# A helical minibinder on the sheet of a YceI-like protein

The target was a lipid/polyisoprenoid-binding YceI-like domain-containing protein from Amycolatopsis, possibly a single domain of it. The site lay mostly on its β-strands and adjoining loops, where aromatic and aliphatic side chains mingled with charged ones.

Target sequence: MPAETRFLPAAGDLALADPSSMDIDGRYTVRPGRCVTELTTRLFGIRWPHARLTVDHAVFTVSAEGATLAVELATASLRTPFPLPAKVVTGQGGLCAGESPSLGFTSDEVRIQDGVHITGRVAIGDSARDLVLDGELRHPERGHVILWLRGTLPPPRRPLRTGNPIVRLLARRPIRVEFAAEFVR

Starting binder, 93 residues: DDDDEEAEAIRELARKKAAQLSRLERAARRALDDGVSLDEAMRQLLQLAQNLPLISFAEVLRVLYETFGISPDDDEFRLRFFEAAARVLEEAR

All structures were modelled, and every effect on binding described here came from a computed assessment of the interface, with no experiment behind it. Each variant was compared with the parent, the best design up to that point. The starting binder could not be placed reliably on the target.

## Helices 1, 3 and 4 and the target's sheet

Variant 1 combined I10L in binder helix 1, R62H in helix 3 and F82Y in helix 4, none of which had known partners. It performed on a par with the parent in silico. Its placement remained uncertain, and the mutations were dropped.

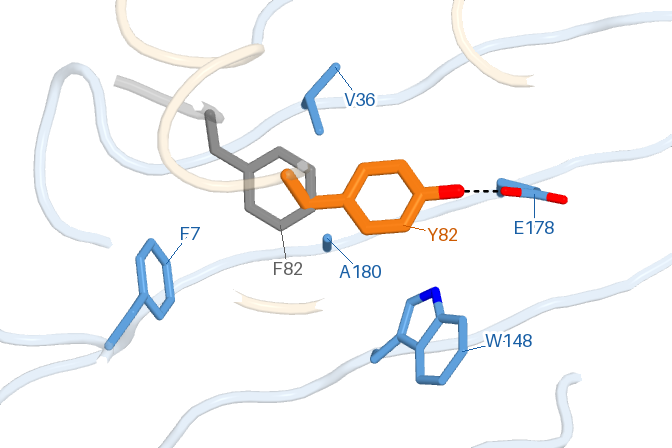
F82Y near target V36, W148 and A180, with the old side chain gray, the new one orange and target residues blue. Throughout, dashed lines are the polar contacts of just the one model drawn; the text goes by what most predictions agree on, which may be fewer bonds.

Variant 2 introduced F57Y and E59D in helix 3 and L89N in helix 4, again at positions without defined contacts. It outperformed the start in silico and became the parent. The binder now had a credible placement: Y57 rested against target V36 and E38 and made a backbone hydrogen bond with E38, while D59 grazed target R47 and N89 grazed V36. Tyrosine's broad ring and polar tip plausibly suited this mixed surface, although the credit could not be divided among the mutations.

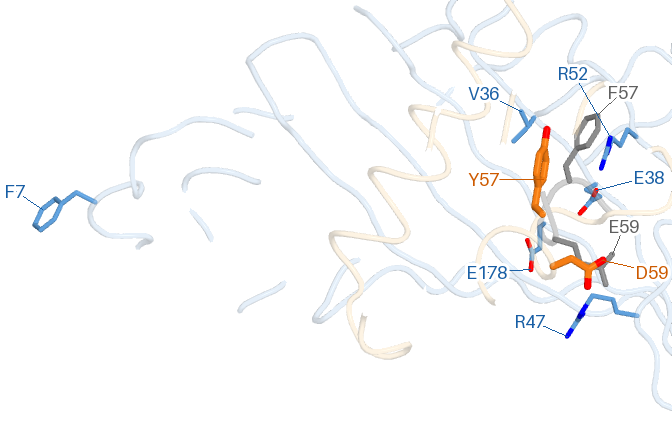
F57Y and E59D with target V36, E38, R47 and R52.

Variant 3 carried A58P, F82L and E83H. Binder A58 had lain against target R47 and binder F82 against target W148 and A180, while E83 had no lasting partner. The computed result was essentially unchanged, so the parent stayed. P58 added target T5, R6 and F7, and L82 traded W148 for V36. H83 met target R34 and hydrogen-bonded to E182, and binder Q50 bonded to target R79. These gains may have been offset by the loss of aromatic packing on W148.

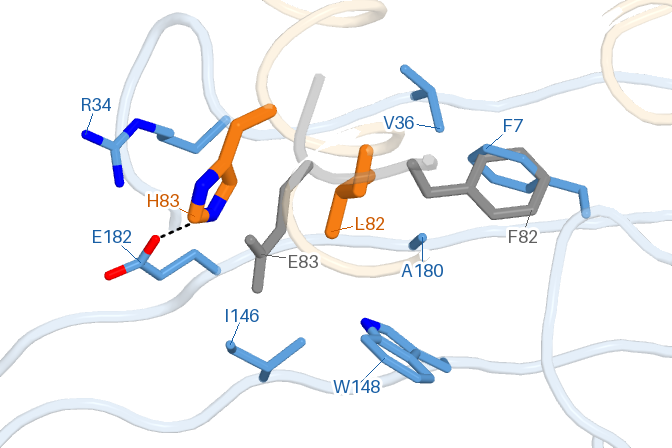
F82L and E83H with target R34, V36, W148, A180 and E182.

Variant 4 made the mutations A14K, K17E and Y57I. In helix 1, A14 had brushed target W48, and K17 had lain along target I46 and W48 while hydrogen-bonding to the R47 backbone. Y57 had covered target V36 and E38. This variant underperformed in silico and was discarded. It no longer docked convincingly, perhaps because glutamate could not replace lysine as a hydrogen-bond donor, or because isoleucine lacked the tyrosine's reach.

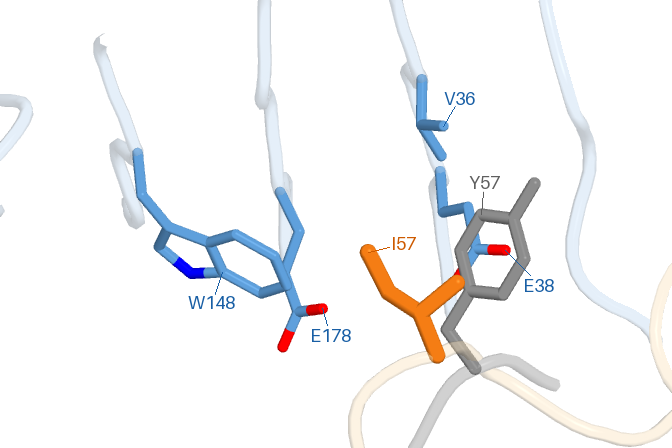
Y57I with target V36, E38, W148 and E178.

Variant 5 altered helix 4 with R78S, L79E and E90T. Binder R78 had formed a salt bridge with target E136 and leaned on W148, close to the like-charged R150. L79 had contacted target R138 and W148, and E90 had skimmed G33. The set underperformed by a wide margin in silico and was rejected. No reliable placement survived. Shortening R78 and charging L79 probably stripped nonpolar cover from the target tryptophan.

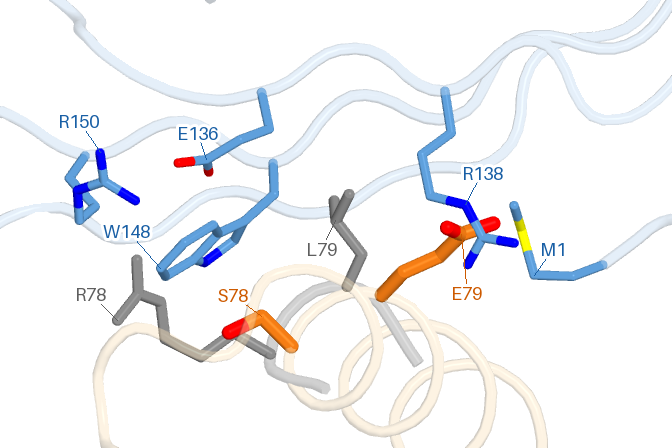
L79E and R78S, laid onto the earlier design's pose, with target E136, R138, W148 and R150.

## The N-terminal helix

Variant 6, D2S, replaced an aspartate at the start of helix 1 that had no persistent target contact. It matched the parent in silico and was not kept. The serine likewise found no partner.

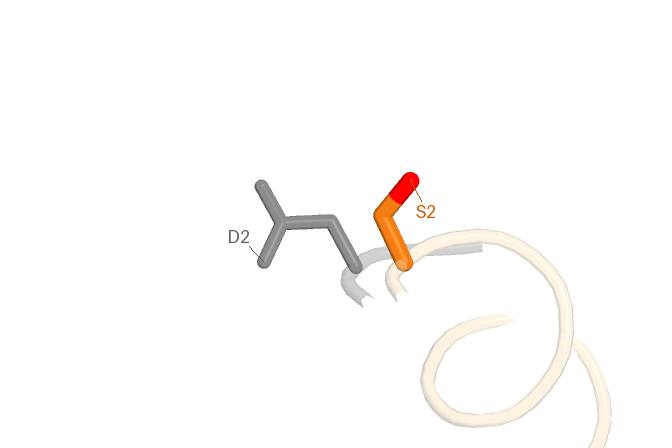
D2S, with the old binder laid onto the new pose and no target residue near enough to draw.

Variant 7 changed the equally unengaged neighbor with D3A. Again the computation showed no real difference, and the parent stood. Alanine also stayed clear of the target, suggesting that the charge at this tip mattered little.

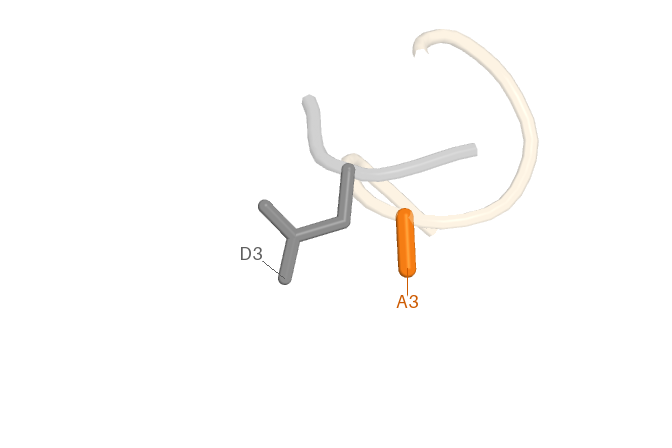
D3A, with the old binder laid onto the new pose and no target residue within drawing range.

Variant 8 brought together L13Y, L79D and R87V. Binder L13 had nestled against W48 and F82 of the target, L79 had touched target R138 and W148, and R87 had sat near the like-charged target R34. In silico, the variant underperformed severely, and it was set aside. The model could not settle on a placement. Tyrosine may have crowded the target's aromatic pair, and position 79 had once more become acidic, but neither effect was isolated.

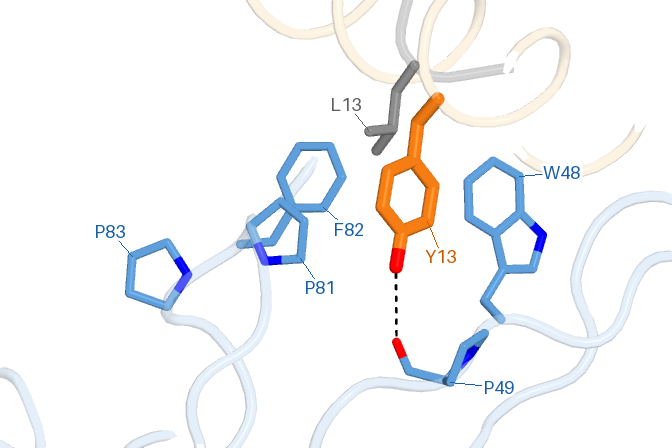
L13Y with target W48, P49, P81 and F82.

## The flanks of the sheet and the surrounding loops

Variant 9 reversed a charge in helix 4 with R80D, where the arginine had made no sustained target contact. This single mutation outperformed the parent in silico and was carried forward. D80 formed a salt bridge with target R138, and farther away binder E6 came against target P165. The likely reason was electrostatic, since a positive side chain near the target arginine had given way to a complementary one.

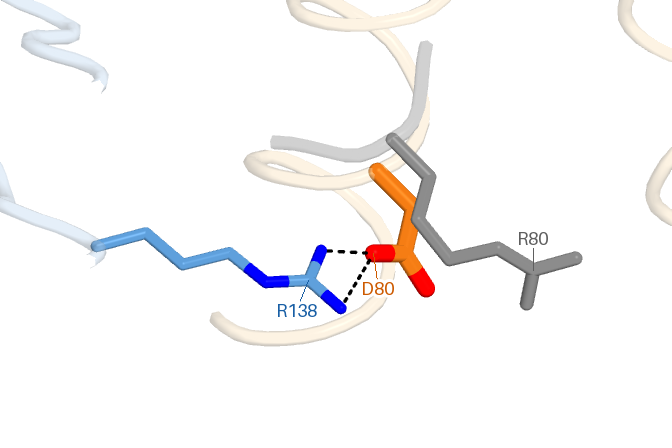
R80D with target R138.

Variant 10 combined L54Y, A58E and L79E. Binder L54, in the loop before helix 3, had lightly touched target P49 and P81. A58 had abutted target R47, and L79 had spanned target E136, R138 and W148. The variant heavily underperformed the parent in silico and was abandoned. Its position on the target became indeterminate. Every variant with an acid at 79 had now fared this way, always alongside other mutations. A carboxylate there may have been poorly accommodated between W148 and the acidic E136, despite the nearby R138.

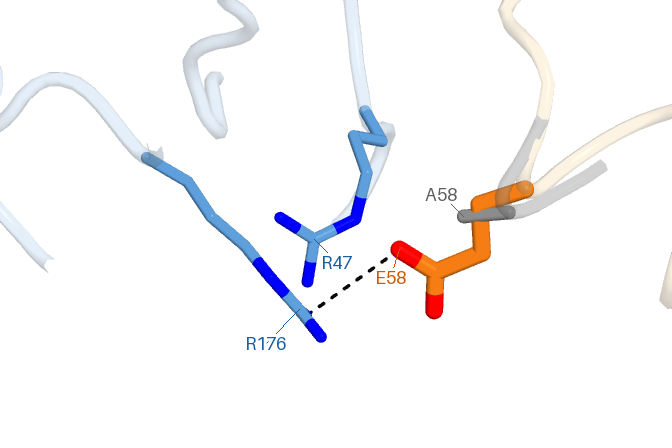
A58E with target R47 and R176.

Variant 11 comprised I10L, E25R and A86T. Binder I10 had touched target F44, E25 had no regular partner, and A86 had sat on target R34 and C35. Together the mutations outperformed the parent in silico, and all three were retained. L10 kept F44 and reached target I166, which binder L13 also contacted. T86 extended its contacts to target A180, while R25 remained unengaged. Fuller packing in these two regions was a reasonable explanation, though no mutation could be credited alone.

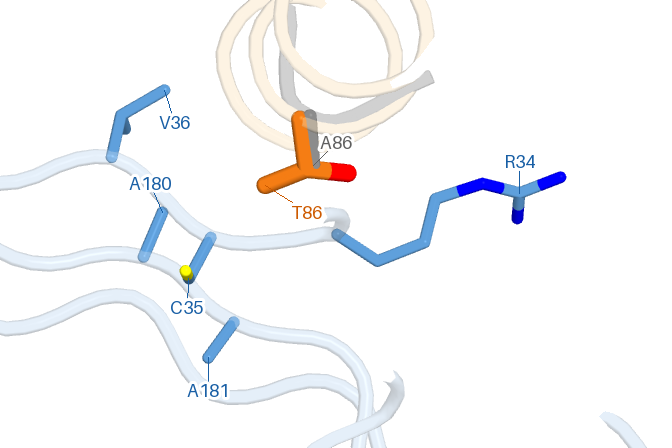
A86T with target R34, C35, V36 and A180.

Variant 12 shortened side chains through K17A, L54A and F82V. Binder K17 had supplied packing on target I46 and W48 and the hydrogen bond to the R47 backbone. L54 had been in marginal contact with target W48, P49, P81 and F82, and binder F82 had pressed on target W148, E178 and A180. The result was a large underperformance in silico, and the parent was kept.

The binder shifted on the target. A17 retained the packing but lost the hydrogen bond, A54 touched only W48, and V82 contacted target R34, C35 and V36 as well as W148 and A180. Binder R78 regained its salt bridge with E136, but D80 and E83 lost theirs with R138. The smaller side chains apparently let the helices slip away from favorable polar contacts.

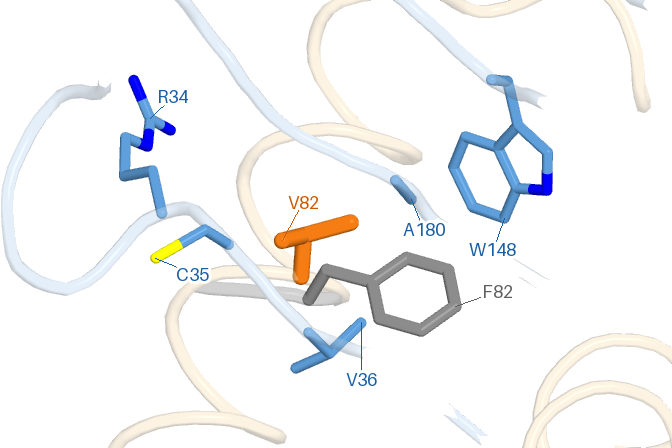
F82V, with the old binder laid onto the new pose, near target R34, C35, V36, W148 and A180.

## The face of helix 3 and its neighbors

Variant 13 carried only R62D, at a helix 3 arginine with no stable target contact. It outperformed the parent in silico and took its place. D62 formed a salt bridge with target R47, and binder D59, one helical turn away, now did so too. Removing the competing positive charge probably allowed both aspartates to engage the target arginine.

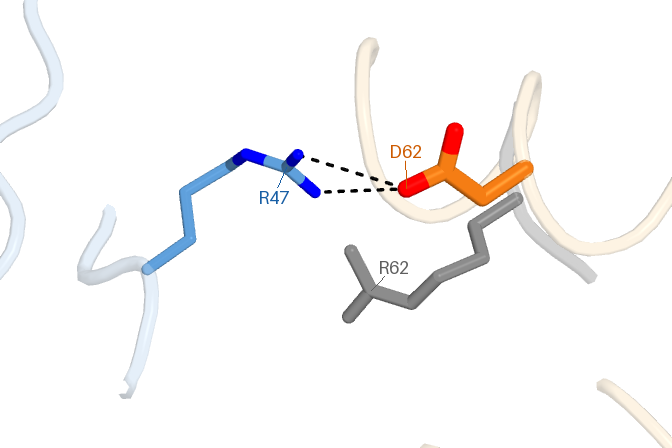
R62D with target R47.

Variant 14, L61R, changed the adjacent leucine, which also lacked a steady target partner. It underperformed in silico and was not adopted. R61 did form a salt bridge with target E178, and binder F82 gained target V36. However, T86 left target A180, and N89 and E90 lost their hydrogen bonds to the backbone of target C35 and G33. Accommodating the arginine seemed to have loosened the end of helix 4, costing more than the new ion pair returned.

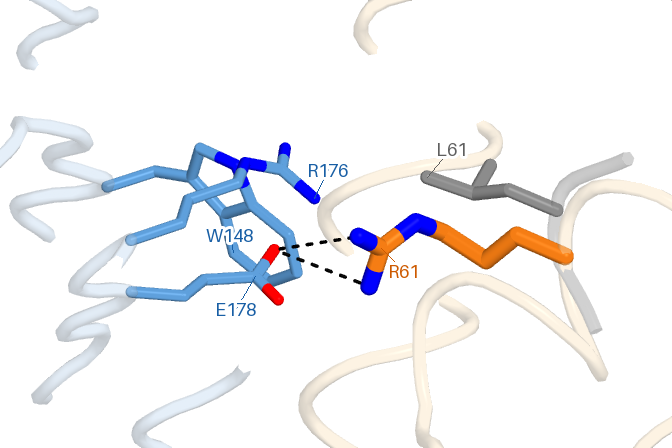
L61R with target W148, R176 and E178.

Variant 15 introduced A14L, R78A and R87K. Binder A14 had just reached target I46 and W48, R78 had rested on target W148 near R150, and R87 had lain against target R34. The variant ran level with the parent in silico and was not kept. L14 contacted W48, A78 still touched W148, K87 stayed on R34, and binder F82 gained target E178. Relief from repulsion by R150 may have balanced the smaller contact surface at 78.

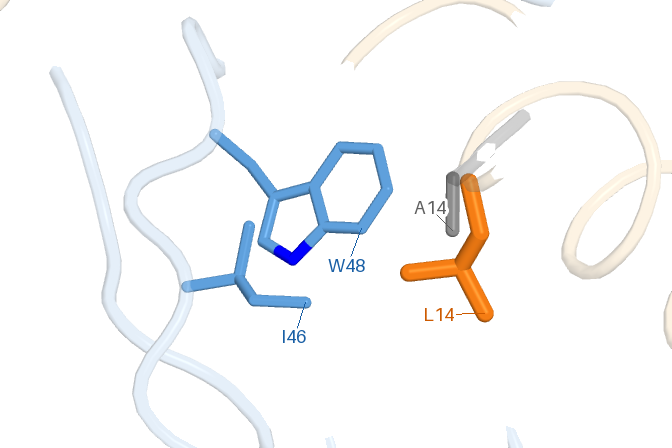
A14L with target I46 and W48.

## The assembled interface

The best design overall was variant 13, carrying I10L, E25R, F57Y, E59D, R62D, R80D, A86T and L89N. It far outperformed the start in silico, and its interface was predicted with confidence.

Final sequence: DDDDEEAEALRELARKKAAQLSRLRRAARRALDDGVSLDEAMRQLLQLAQNLPLISYADVLDVLYETFGISPDDDEFRLDFFEAATRVNEEAR

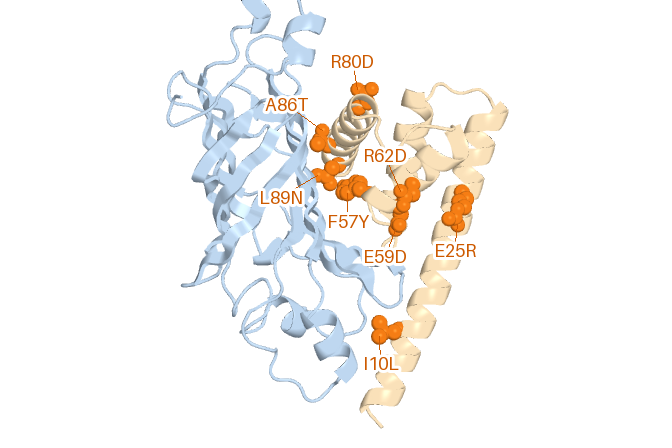
The final complex, with the target pale blue, the binder pale orange and side chains that differ from the start as orange spheres.

The predictions favored acidic binder side chains facing the target's arginines: aspartates at 59 and 62 for R47, and D80 with E76 and E83 for R138. The mutations at 62 and 80 gave the clearest evidence, because each was tested alone.

Between and around these charges, the preferred design used nonpolar or aromatic packing. Binder L10 and L13 covered the target's F44, I166, W48 and F82, Y57 lay on V36 and E38, and binder F82 sat on W148 and A180. Binder K17 held the R47 backbone, while T86 packed on the strand around target C35 and N89 and E90 hydrogen-bonded to the backbone there.

The predictions disfavored arginine at 61, whose salt bridge came at the expense of those hydrogen bonds. With less certainty, since the mutations came in groups, they also argued against an acid in place of L79 and against losing the lysine at 17.